The target is an Smr domain-containing protein from Ceratobasidiaceae: MSLAHQDPHYESLRAQARQAGDNMSKSFEDAQKAFERGQKAKAKQLSDAGRRYQAEMKRLDAEASKWVHERKSKLNSGEKDGLDLHGLYVNEAVTLAEDGIRDARNRGQEELRLIVGRGSHSPKNMAKLKPAIISLLSRKRLDFTADPRNEGVIVVHF

The starting design is a 65-residue minibinder: MSPSERALILIRGYLRFGDDDFEYPILDYLEDRFRDDPEFQAAYAESETDDPEEQLRAMVERLSR

The site is almost entirely helical. The binder's first helix lies along target F28, E29, Q32 and F35, and the loop after it meets target R51, Q54, M57 and K58. Its second helix reaches target D22 and S25, the stretch from Y89 to N91, and K128. All structures and binding effects here are computed rather than measured, and may be mistaken. Each mutant is made from and compared with the baseline, the best design so far.

R12D replaces a first-helix arginine that only grazes target Q32. Relative to the baseline, it is predicted to be detrimental to binding. The aspartate finds no lasting partner, although binder Y29 gains a hydrogen bond to the backbone of target D22. Since little direct contact is lost, the cause may be charge: target Q32 lies between the acidic E29 and E36, which could repel an aspartate.

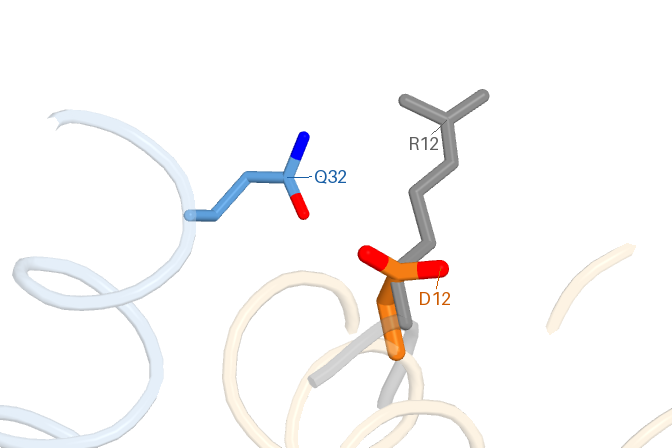
R12D beside target Q32, with the old side chain in gray, the new one in orange and target residues in blue. Here and below, any dashes link polar atoms that lie close in one sampled model; the text goes by what most predictions agree on, which may be fewer bonds.

R33G removes a second-helix side chain that forms a salt bridge with target D22. We'd expect this mutant to bind more weakly than the baseline. Glycine merely brushes target R18, and the binder's loop loses packing against target R51 and M57. The missing charge pair probably contributes, as may glycine's tendency to loosen a helix.

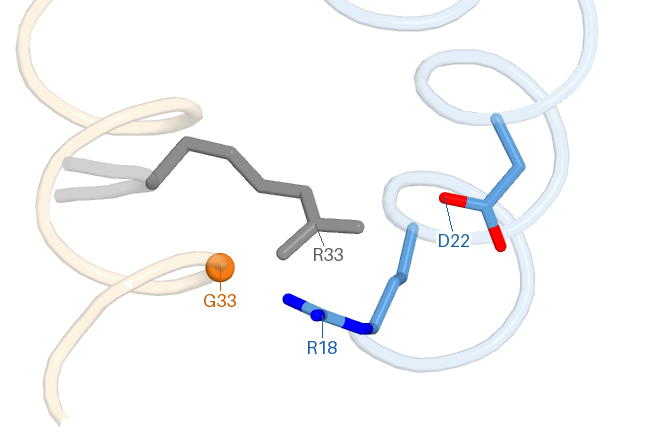
R33G with target R18 and D22.

F22L alters the loop residue that rests against target Q54, M57 and K58. Our calculations indicate that it strongly disfavors complex formation. The mutant cannot be placed reliably on the target, so its contacts are unknown. A broad, flat ring plausibly covers these long side chains in a way that the smaller, branched leucine cannot.

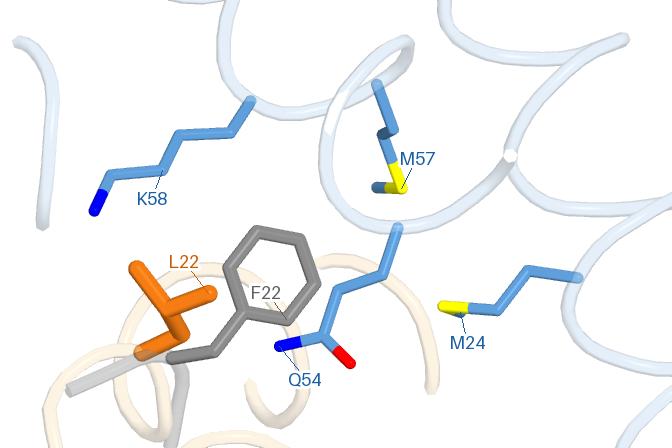
F22L with target M24, Q54, M57 and K58.

R12K returns to the arginine at the edge of target Q32. The prediction flags a possible affinity gain. Lysine settles against Q32, while binder I9 picks up target K33 and binder P25 picks up target Y89. Taken with R12D, this suggests that positive charge suits the position and that lysine's slimmer tip fits it better. R12K joins the baseline.

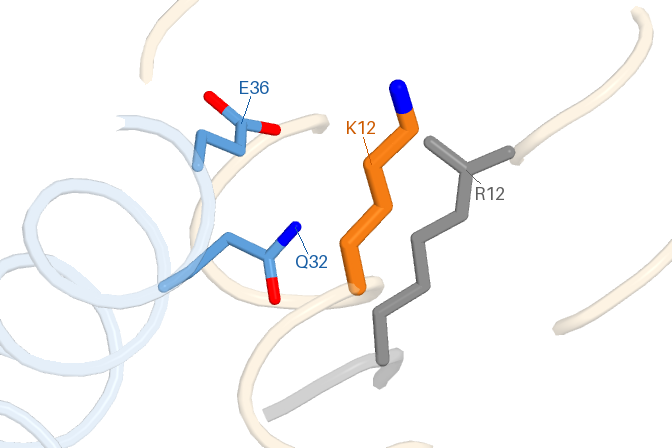
R12K with target Q32 and E36.

D28N neutralizes a second-helix aspartate that leans on target Y89 and pairs with target K128. Predicted binding moves in neither direction. Asparagine stays against Y89 and trades the salt bridge for a hydrogen bond to target N91. The binder also gains contacts around target Q54 and loses others at Q32 and K33, so the changes may cancel. The baseline keeps D28.

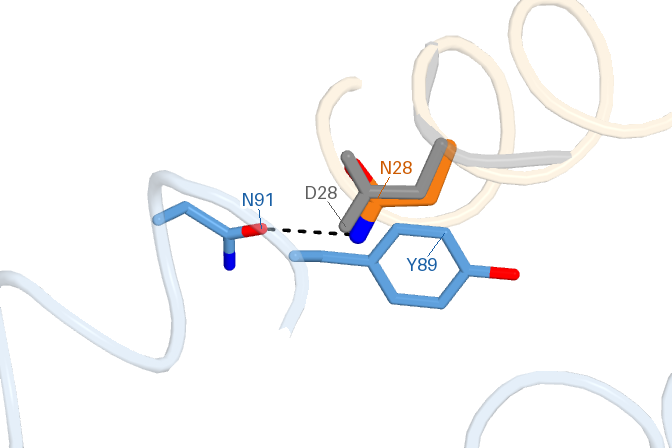
D28N with target Y89 and N91, the old binder superposed on the new pose.

Y29R replaces a second-helix tyrosine that lies across target G21, D22, S25 and M57 and hydrogen-bonds to D22. If tested, it is expected to come out level with the baseline. Arginine forms a salt bridge with target D22 and a hydrogen bond to the backbone of G21. These polar contacts may make up for the lost ring packing. The tyrosine stays.

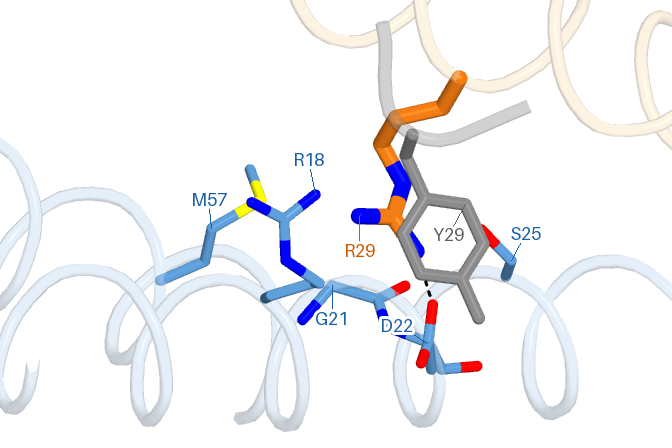
Y29R with target R18, G21, D22, S25 and M57.

D19N changes a loop residue that sits against target R51 and makes a backbone hydrogen bond with target Q54. The replacement is predicted to be neutral for binding and is not kept. Asparagine preserves both contacts, which suggests that neither depends on a negative charge, even beside an arginine.

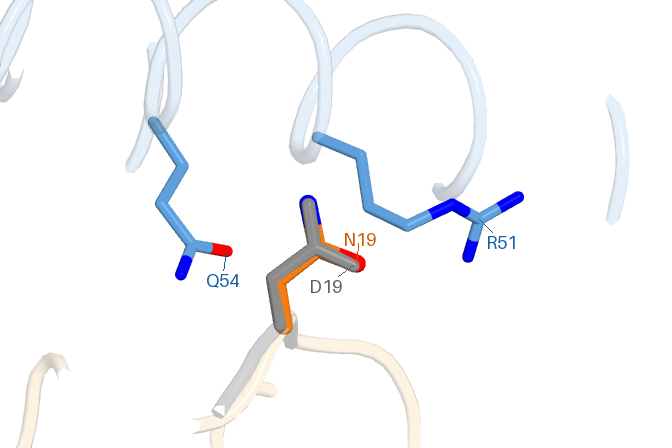
D19N with target R51 and Q54, the old binder superposed on the new pose.

R6L puts leucine in place of a first-helix arginine in only faint contact with target E29. We'd expect binding to be much weaker than the baseline's. Leucine makes no stable contact, and binder I9 and K12 lose packing in the target's Q32 and K33 patch. D28N loses the same packing without penalty, so the contacts do not explain so large a drop. Lost attraction to the acidic E29 may be part of it.

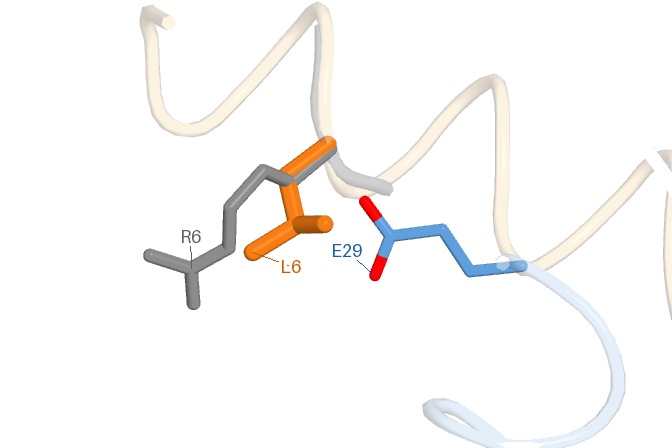
R6L with target E29, the old binder superposed on the new pose.

E31A trims a second-helix glutamate that, in the baseline, forms a salt bridge with target K124. The calculations indicate that this disfavors the complex. Alanine scarcely reaches target K128, and nothing is gained elsewhere. An acidic side chain probably helps here by complementing these target lysines.

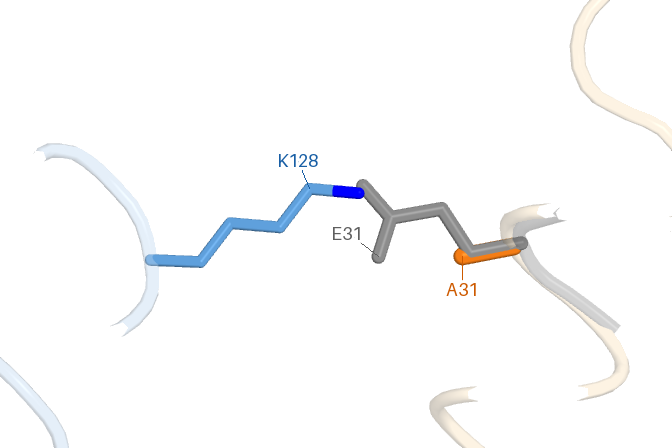
E31A with target K128, the old binder superposed on the new pose.

P25R replaces a proline, early in the second helix, that touches target Y89. It registers as a possible gain in computed affinity. Arginine keeps that contact, adds a hydrogen bond to Y89, lies along target M57 and forms a salt bridge with target D61. Binder R6 also closes up to target E29. The likely advantage is reach: arginine's long stem supplies packing while its charged tip finds polar partners unavailable to proline. The baseline is now R12K/P25R.

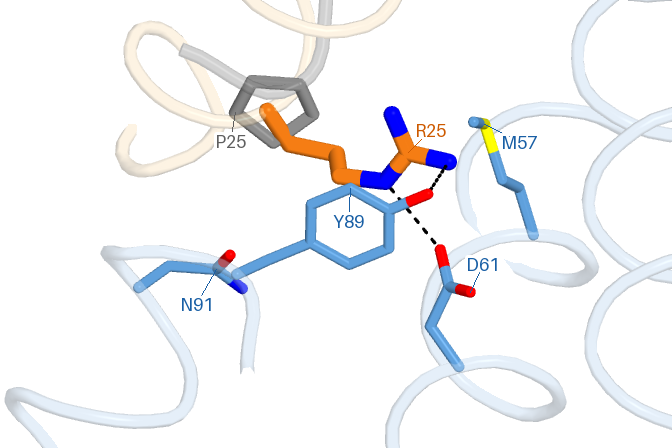
P25R with target M57, D61, Y89 and N91.

D19Y revisits the loop aspartate beside target R51 and Q54. Modelled binding shows no clear movement either way, and the aspartate stays. Tyrosine retains the backbone hydrogen bond and rests on both target residues. With aspartate, asparagine and tyrosine faring alike, the backbone seems to matter more here than the side chain.

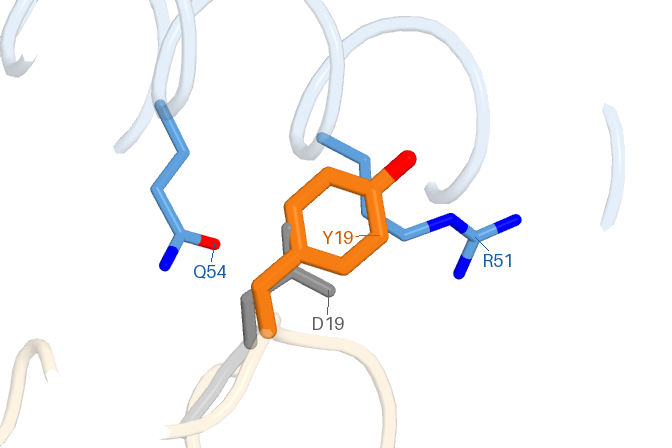
D19Y with target R51 and Q54.

R16Q shortens a first-helix residue that hydrogen-bonds to target Q32 and lies against target F35. In a test, we'd predict a tie with the baseline. Glutamine holds on to F35 but gives up the hydrogen bond. That bond may be worth little, as is common where water can substitute. The baseline is unchanged.

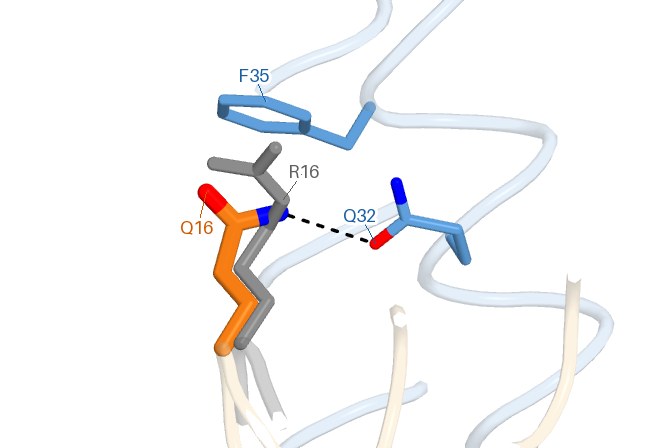
R16Q with target Q32 and F35.

G13M adds a side chain where the first helix only skims target F28 and Q32. It is likely neutral for binding, according to the prediction, and is set aside. Methionine spreads over target F28, A31, Q32 and F35, but binder I9, L10 and K12 each lose packing. Filling this space may simply displace neighboring contacts.

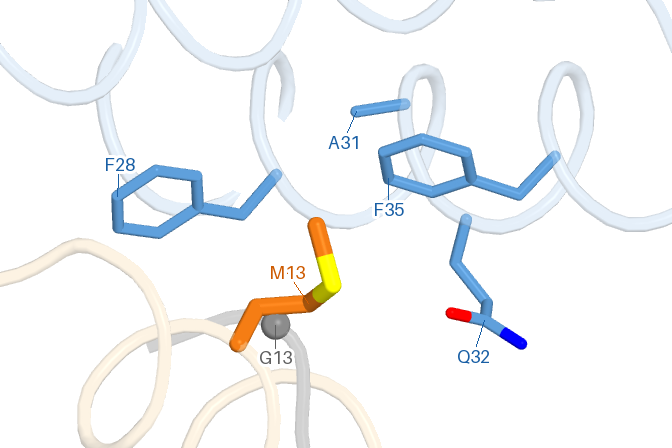
G13M with target F28, A31, Q32 and F35.

G13A gives the same glycine, near target F28 and Q32, just a methyl group. We'd expect binding on par with the baseline's. Alanine nestles against both residues and binder D19 gains a salt bridge to target K58, while some packing on target K33, F35 and R51 is lost. Again the contacts seem to be redistributed without net benefit, and glycine remains.

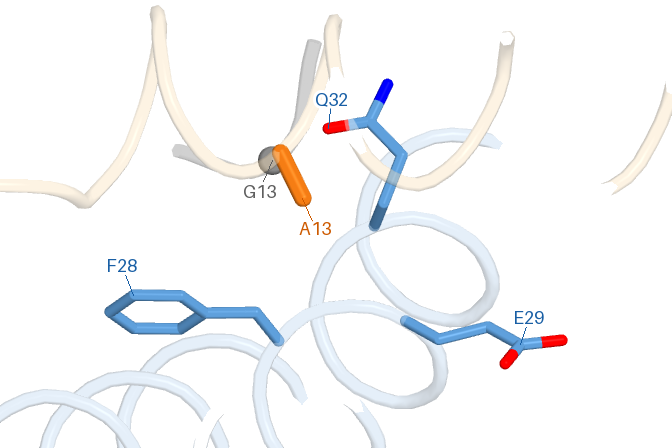
G13A with target F28, E29 and Q32.

F17L replaces a first-helix residue whose ring sits among target F28, A31, F35 and S47, with a backbone hydrogen bond to target R51. Our calculations find it neutral toward complex formation. The binder shifts, letting leucine meet target F28, R51 and Q54 while keeping the hydrogen bond, and binder I9 and L10 move onto target F28. This repacking may compensate for the missing ring. The baseline retains F17.

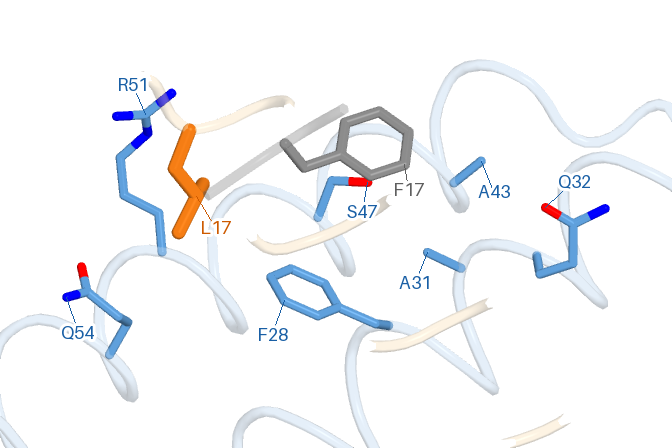
F17L with target F28, A31, Q32, A43, S47, R51 and Q54.

I9S puts a small polar residue in place of a first-helix isoleucine that spans target E29, Q32 and K33. If tested, it is predicted to finish even with the baseline. Serine touches only E29, while binder M1 takes up target K33. Isoleucine's packing on such polar residues may contribute little. The replacement is not carried forward.

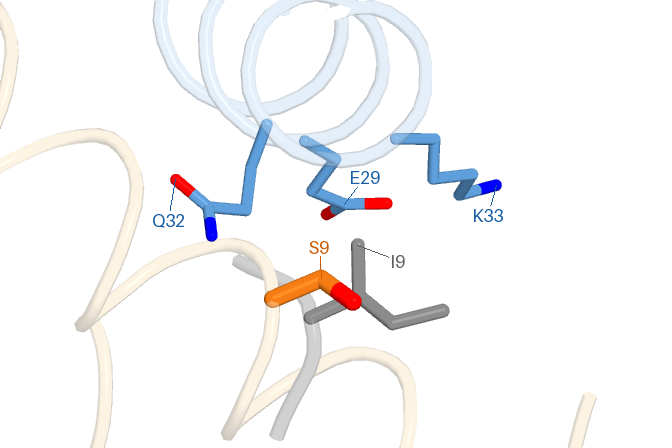
I9S with target E29, Q32 and K33.

The best design overall is R12K/P25R, which has a confidently modelled interface and is predicted to bind far better than the start: MSPSERALILIKGYLRFGDDDFEYRILDYLEDRFRDDPEFQAAYAESETDDPEEQLRAMVERLSR

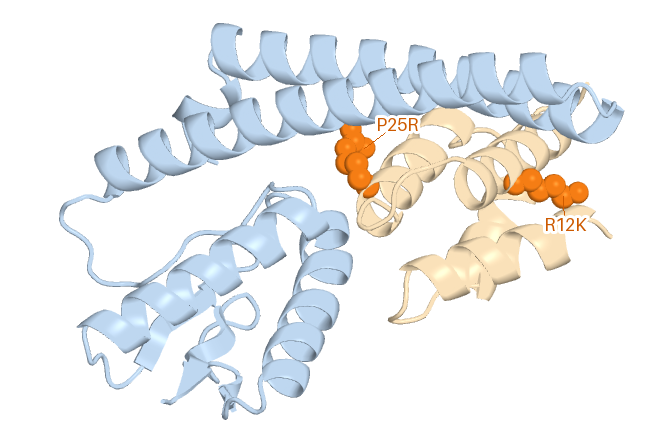
The final complex, with the target in pale blue, the binder in pale orange and the side chains from R12K/P25R as orange spheres.

For this target, the predictions favor aromatic packing surrounded by well-matched charges. Binder position 22 is best left as phenylalanine, against target M24, Q54, M57 and K58. Position 25 benefits from an arginine that can reach target M57, D61 and Y89 together. The first helix prefers positive side chains at 6 and 12, with arginine facing target E29 and lysine on target Q32. The second helix prefers glutamate at 31, near target K124 and K128, and arginine at 33, which pairs with target D22 at the start and with target E29 in the final design.

Binder positions 9, 13, 16, 17, 19, 28 and 29 tolerate the replacements tried, but even added contacts there bring no predicted gain. The changes the predictions advise against are shrinking the ring at 22 to leucine, reversing the charge at 12, and stripping the charged side chains from 6, 31 or 33, even where, as at 6, the direct contact looks slight.